Designing a minibinder against an Escherichia coli fimbrial protein

Our target is a fimbrial protein from Escherichia coli: MYSYKGYLYEKNIIASVIALGLMGGVAHADSNNTVVFQGAVSATTCDLVPSQNGQLLADSTVYLGTVAPGVEGQAKEFVLKAKDTTDATCKGLTDQQTATVSWVSTFLNGDGLIADPDNSEAADAQVLLNSVNAKNPGAITSSAHTAEFTADKVIGDGLKFSAKAKGGTTVGSFQTAASFSVWYK

Our starting binder has 66 residues in three helices: SKEEIKRRTEELAEEAIEFFRGKSSVSDEEALFYASLVEAFIRTANFTEEGYERFKSFVEELIRSV

Backbone model:
């Protein structure tokens, strides 16, 4: 599967180029010829990137530190902020609009994010994710996976979340993953 | 197998995206957003039966919410 740089990280281009079934259905093509048609249908959105400790996370990784087995670690705060604060789409967002962040992941269950068993030695560790400066702060779970913010925060303080590791019974490294999309209204 | 689960996951994703595109009560902008959620979910896919069931549940809940 090919990718645009914007396709992986920008909502309004990704939906225009979805070809999952089409590419999977090209069974007769020995050369696997792909024709790319590039265009944009913009839903007028402000792209967000994660930032931690005042620095943009180019690899989109939030570091949780080390915890003892069975122990919840310290909450580590991070924010989702405008990728480009000079972007007119971002600057036009006000506190009269709402930014809704939706977290989605195969690792998200009713309690939080489970460790990825293919990439974790400590396979029963978890990550507890919470919204912080949302209108109604709370835990992010599979049944409550969205958080709403006043939209001006994307160029201000950022959309703040906290994550903390929760140790299981097995020691070692662990990792998990979640994706987000944002909707402005 | 992971390849079989991957194929089923991709089929469900395509069906979900087409459902939102065809829903008259859903604006074009909303349909793009729902498609972005489906794509975002599958970026984390590990192609296990448990992962597929979580994806299926997510898609079903998303369909019910519109």
């Amino acid at each position: 599967m090919y990718s645009y740089k914007g396709y992986l990280y920008e909502k309004n281009i990704i939906a225009s180029v979805i070809a999952l079934g089409l590419m999977g259905g090209v069974a007769h093509a020995d050369s696997n010829n792909t024709v790319v048609f590039q265009g944009a249908v913009s839903a007028t959105t402000c792209d967000l990137v994660p930032s931690q400790n005042g620095q943009l996370l180019a690899d989109s990784t939030v570091y949780l530190g080390t915890v003892a087995p069975g122990v919840e670690g310290q909450a580590k705060e991070f924010v989702l902020k405008a990728k480009d604060t000079t972007d007119a789409t971002c600057k036009g967002l006000t506190d009269q609009q709402t930014a809704t962040v939706s977290w989605v992941s195969t690792f998200l269950n009713g309690d939080g994010l489970i460790a990825d068993p293919d990439n974790s030695e400590a396979a029963d560790a978890q990550v507890l994710l919470n919204s912080v400066n949302a209108k109604n702060p709370g835990a992010i779970t599979s049944s409550a996976h969205t958080a709403e913010f006043t939209a001006d925060k994307v160029i201000g303080d950022g959309l703040k979340f906290s994550a903390k590791a929760k140790g299981g019974t097995t020691v070692g490294s662990f990792q998990t993953a979640a994706s987000f999309s944002v909707w402005y209204k | 197998s992971k390849e079989e689960i991957k194929r089923r996951t991709e089929e469900l994703a395509e069906e979900a995206i087409e459902f939102f595109r065809g829903k008259s009560s859903v604006s074009d902008e909303e349909a793009l957003f729902y498609a972005s959620l489906v794509e975002a979910f599958i970026r984390t896919a590990n192609f296990t039966e448990e992962g597929y069931e979580r994806f299926k549940s997510f898609v079903e809940e998303l369909i019910r919410s519109v």

The site is a patch of target strands and neighbouring loops, and the binder's second helix lies along it. On that helix, E29, E30 and F33 meet target W183, S36 and A40 hydrogen-bond to target S181 and S179, and F41 and T44 cover the target stretch from V104 to T106.

The structures and binding changes we discuss are a computer model's predictions, not laboratory observations. Each round alters the best design so far, which I call the reference.

We begin with A40G, in the second helix. In silico, it should raise affinity. The backbone hydrogen bond to target S179 stays, while the binder shifts and its L37 gains contact with target V104. Removing the methyl group may let the helix settle closer to the strand. We carry G40 forward.

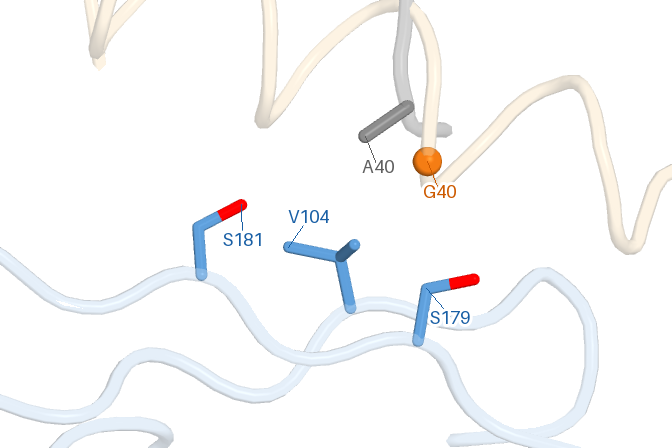
A40G beside target V104, S179 and S181, with the old side chain gray, the new one orange and target residues blue. These views use one predicted model apiece and draw its polar contacts as dashes; some don't hold up in repeat predictions, and the text doesn't count them.

Round two is K6F/E14Q/F41T. Against the reference, it likely loses heavily on binding. In the first helix, K6 has no lasting contact and E14 only grazes target V17, but F41 rests on target V104, S105 and T106. The variant cannot be placed reliably. I suspect the lost aromatic ring, although three replacements share the result.

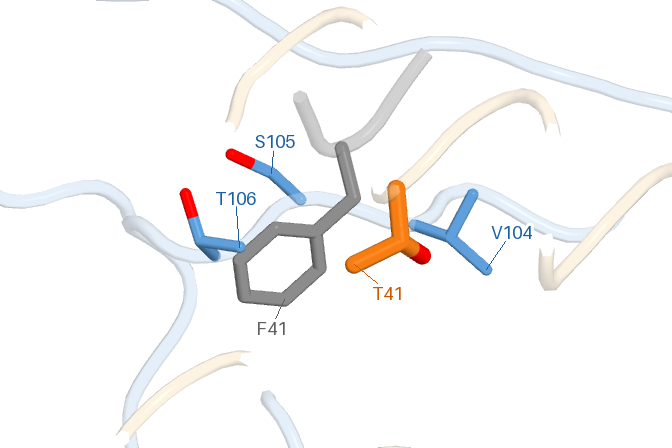
F41T with target V104, S105 and T106.

Round three is G40S/F41V, and the computed outcome is strongly negative for binding. No dependable complex emerges. Serine adds bulk beside target S179, while valine offers target V104 to T106 less surface than phenylalanine does. Either could be responsible.

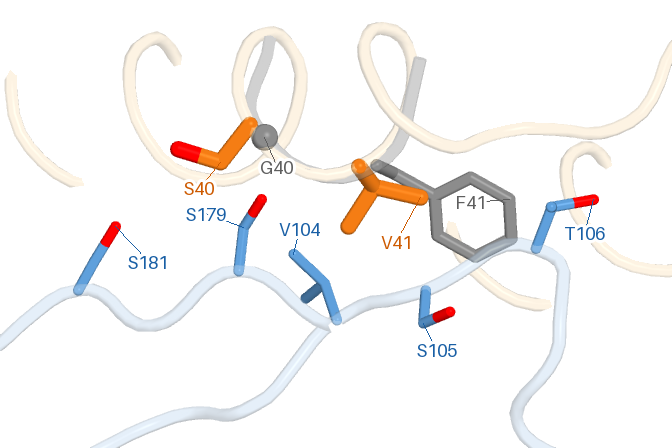
G40S/F41V laid onto the reference pose, with target V104, S105, T106, S179 and S181.

When you put K2R/F58Y into the binder in round four, predicted affinity falls sharply. In the first helix, arginine keeps lysine's salt bridge to target D118. In the third, F58 sits against target V104, whereas tyrosine hardly reaches it, and binder L37 loses contact with target S102. Perhaps a hydroxyl is unwelcome in this greasy spot.

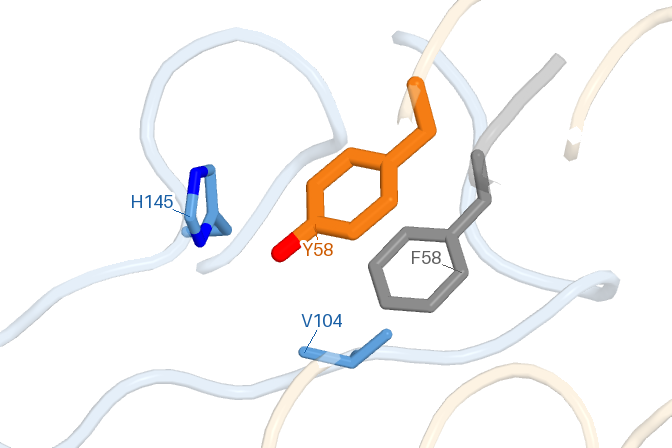
F58Y with target V104 and H145.

Round five is F20Y, in the first helix. In silico, it should leave affinity about the same. Neither ring engages the target steadily. The binder shifts, its E39 meeting target V17 and its L37 leaving target S102, with no apparent net benefit. We keep F20.

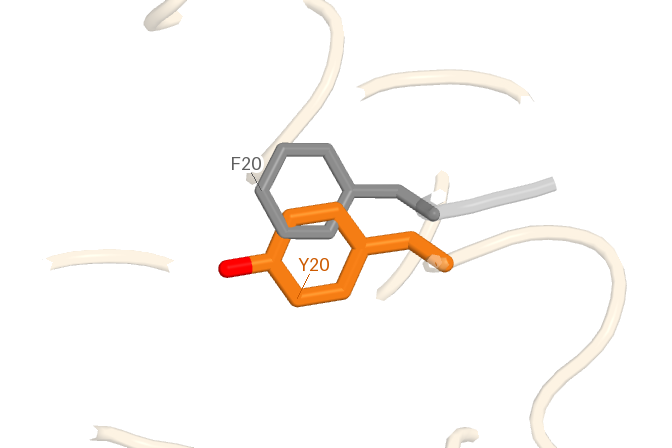
F20Y, with no target residue near enough to draw.

Round six is K2R/R43K. Against the reference, it likely wins on binding. Position 2 still pairs with target D118, and position 43, in the second helix, still only brushes target S179. The pose shifts and binder L37 again leaves target S102, so that contact looks dispensable. The contacts do not explain the gain, but we carry both replacements forward. Since R2 is tolerated here, F58Y becomes the likelier problem in round four.

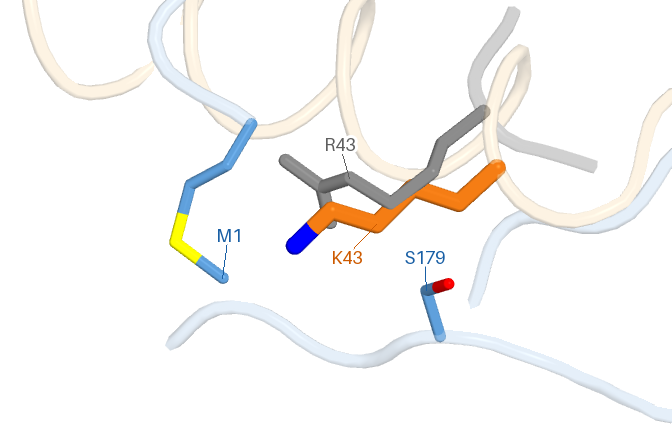
R43K with target M1 and S179.

Round seven, F58L/I63K, computes as strongly negative for binding. Both positions lie in the third helix, where F58 touches target V104 and I63 has no regular target partner. The variant has no trustworthy pose. It loses a ring and swaps a hydrophobic residue for a charge, and this round cannot separate the two.

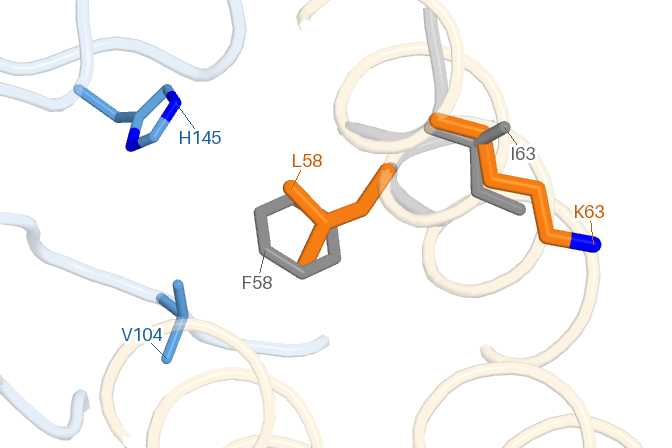
F58L/I63K laid onto the reference pose, with target V104 and H145.

With T44P in round eight, expected affinity drops steeply. In the second helix, T44 nestles against target S105, A177 and A178 and hydrogen-bonds to the backbone of target T106. With proline, no convincing complex is found. Proline lacks the hydroxyl and tends to break helices, so it probably disturbs both bonding and shape.

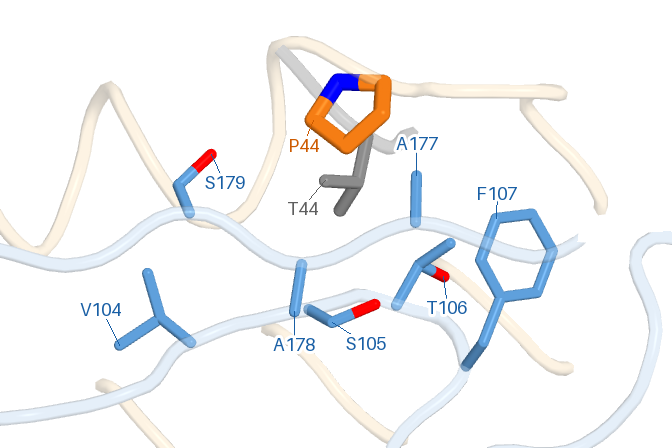
T44P laid onto the reference pose, with target V104 to F107 and A177 to S179.

Round nine is D28E/I63K. In silico, it should lower affinity greatly. Neither D28, in the second helix, nor I63 holds on to the target, yet the variant's placement becomes uncertain. The contacts offer no explanation, though lysine at 63 might upset the binder's own packing.

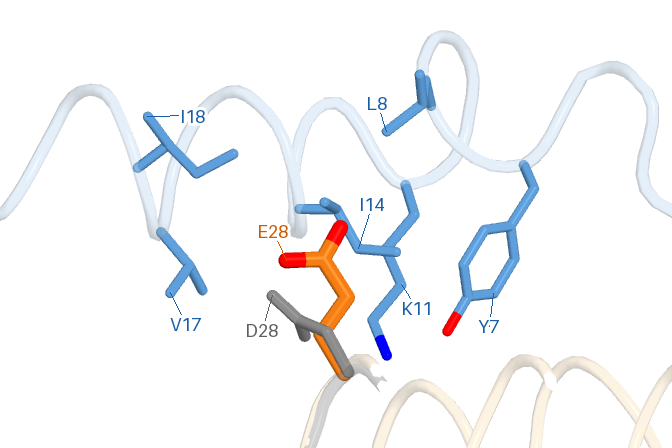
D28E laid onto the reference pose, with target Y7, L8, K11, I14, V17 and I18.

Round ten is F58L alone. Against the reference, it likely loses by a wide margin. The ring that met target V104 is gone, and so is any reliable pose. This replacement is enough to account for round seven. Leucine is hydrophobic too, so phenylalanine's size and flat shape seem to matter.

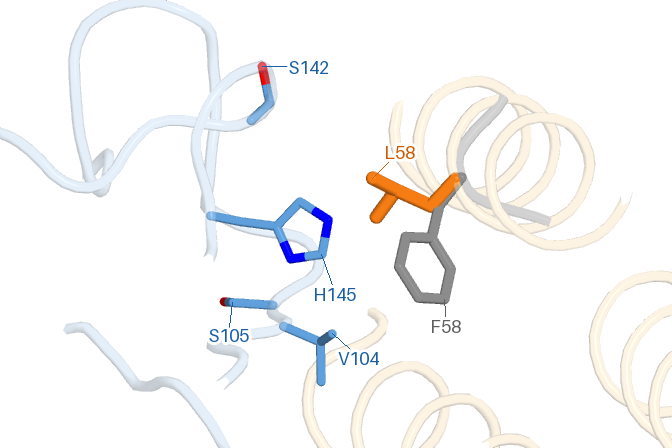
F58L laid onto the reference pose, with target V104, S105, S142 and H145.

For round eleven, G40S/K43G/A45E, the computed outcome is strongly negative. In the reference, G40 bonds to target S179, K43 skims that same serine, and A45, in a loop, grazes target T106. The variant finds no clear seat. Crowding at 40, a floppier helix at 43 and a new charge at 45 are all plausible causes.

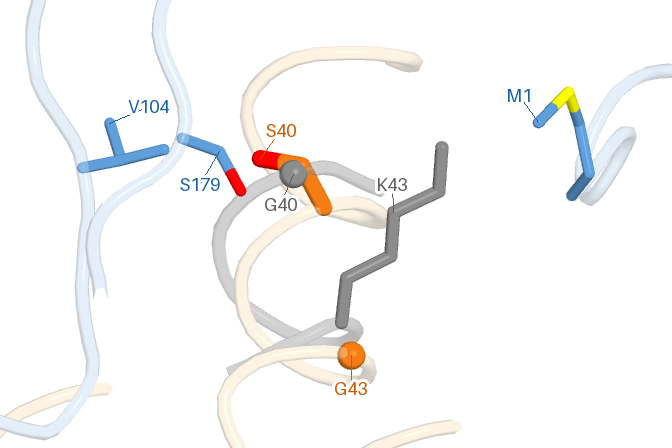
G40S and K43G laid onto the reference pose, with target M1, V104 and S179.

When you put in F41Y for round twelve, predicted affinity falls. Tyrosine still covers target V104, S105 and T106, but the binder moves. Its R54 gains a hydrogen bond to target T106, while its R2 loses the salt bridge to target D118. Accommodating the hydroxyl apparently costs more than the new bond returns.

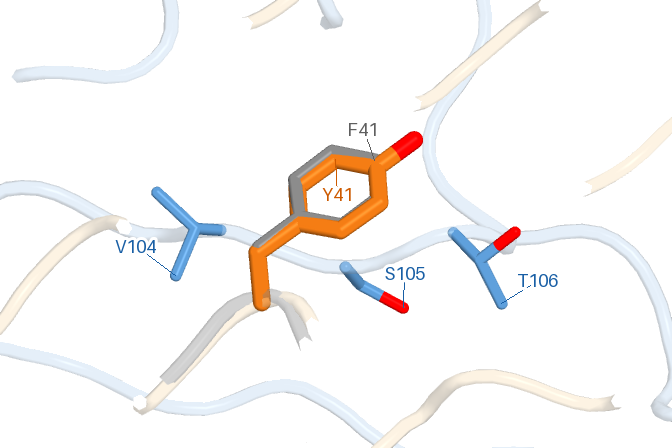
F41Y with target V104, S105 and T106.

Round thirteen is D28E/E39K/Y52F. In silico, it should raise affinity. E39, in the second helix, lightly touches target Y4, while lysine there has no steady partner. Position 28 and third-helix position 52 have none before or after. The pose shifts, but the contacts leave the gain unexplained, and we carry all three forward without crediting any one. E28 is acceptable in this company, which points toward I63K in round nine.

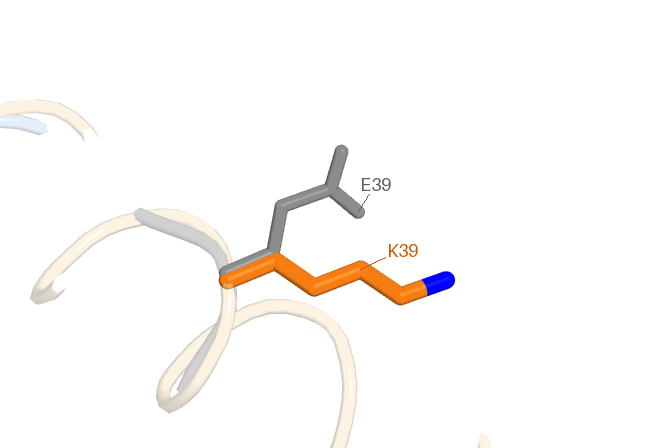
E39K, with the old binder laid onto the new pose and no target residue near enough to draw.

Round fourteen is K56R, in the third helix. Against the new reference, it likely ties on binding. The pose moves, but neither side chain has a persistent target contact and the charge is unchanged, which may be why little happens. We keep K56.

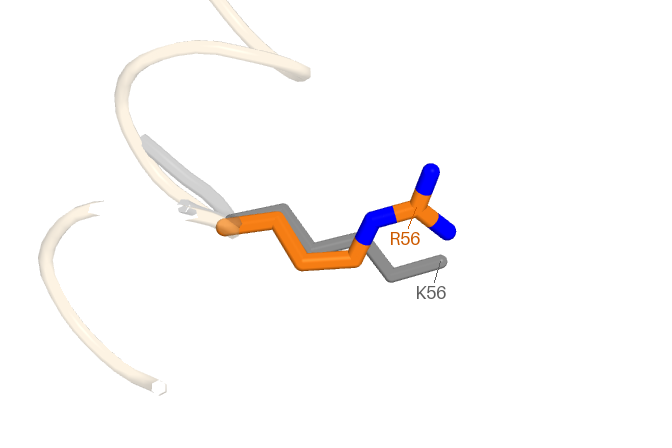
K56R, with no target residue near enough to draw.

Round fifteen, K6R/F58L, computes as strongly negative for binding. K6 has no steady hold on the target, F58 leans on target V104, and the variant cannot be positioned with confidence. Given round ten, F58L is the probable cause.

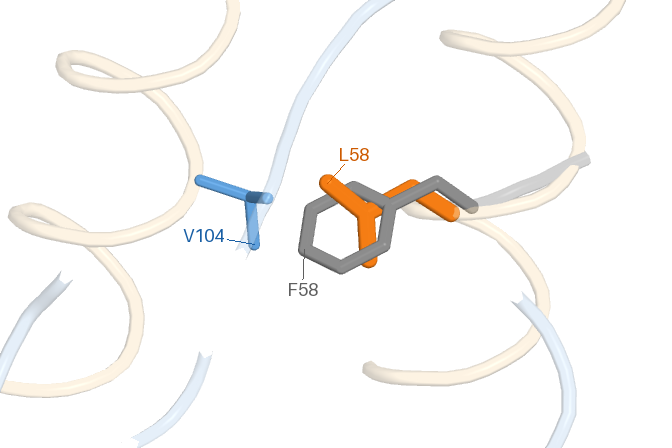
F58L laid onto the reference pose, with target V104.

Put in F33L/K43N for round sixteen, and modelled affinity falls a long way. F33 spreads across target S181, V182 and W183, whereas K43 scarcely meets target S179. No credible pose remains. Losing the ring beside the tryptophan seems the likelier cause, although asparagine also suits helices poorly.

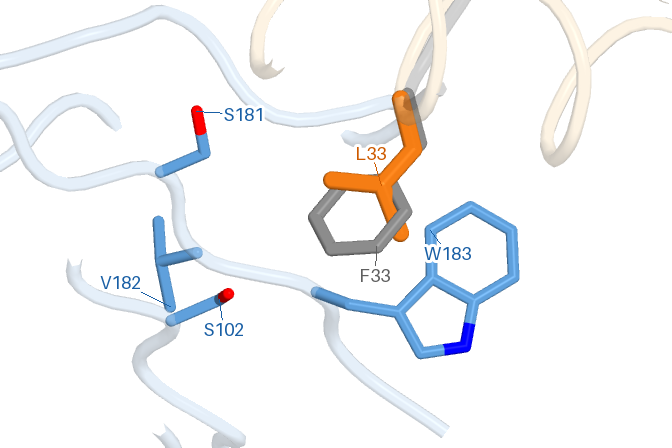
F33L laid onto the reference pose, with target S102, S181, V182 and W183.

Round seventeen is R2H/L37H. In silico, it should lower affinity severely. R2 pairs with target D118 and L37 lies against target V104, but the variant has no well-defined placement. Histidine is mostly uncharged at neutral pH, yet polar, so it could weaken the salt bridge, the hydrophobic contact or both.

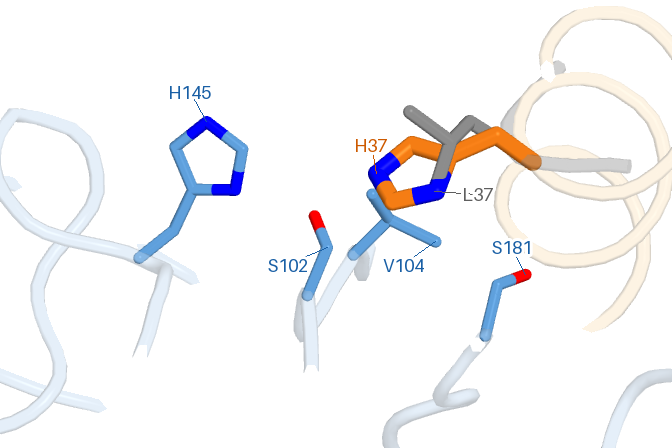
L37H laid onto the reference pose, with target S102, V104, H145 and S181.

Our best design is therefore the one from round thirteen, carrying K2R/D28E/E39K/A40G/R43K/Y52F. It is predicted to bind far better than the start, with a confidently modelled interface. Here is its sequence: SREEIKRRTEELAEEAIEFFRGKSSVSEEEALFYASLVKGFIKTANFTEEGFERFKSFVEELIRSV

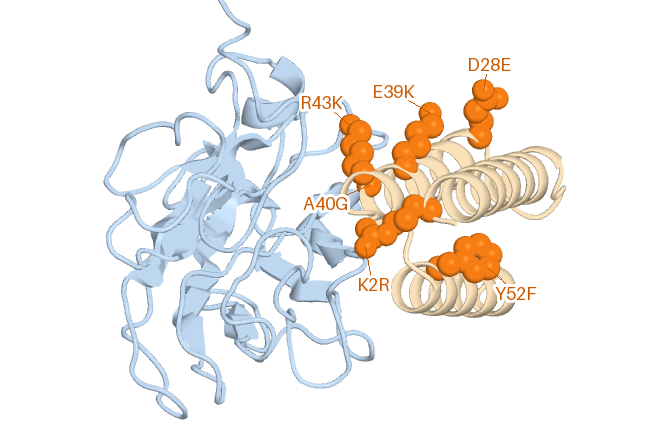
The final complex, with the target pale blue, the binder pale orange and side chains that differ from the start as orange spheres.

So what does this target want? The predictions favor a hydrophobic cluster around target V104, made of binder L37, F41 and F58, and an aromatic F33 against target W183, flanked by binder E29 and E30. At binder position 40, facing target S179, they favor glycine. The best design also keeps small hydroxyl side chains at 36 and 44, bonding to target S181 and the T106 backbone. Binder R54 bonds to that backbone too, binder N46 rests on target F107, and a positive side chain at 2 pairs with target D118. Of these, positions 29, 30, 36, 46 and 54 are never varied, so their preferences remain open.

The predictions argue against leucine at 58, tyrosine at 41 and proline at 44, each tested alone. Combined replacements also cast doubt on tyrosine at 58, smaller side chains at 33 and 41, serine at 40, histidine at 2 or 37, and lysine at 63. Overall, they favor keeping the interface phenylalanines, leaving room at 40, and making further changes around the edges of the interface.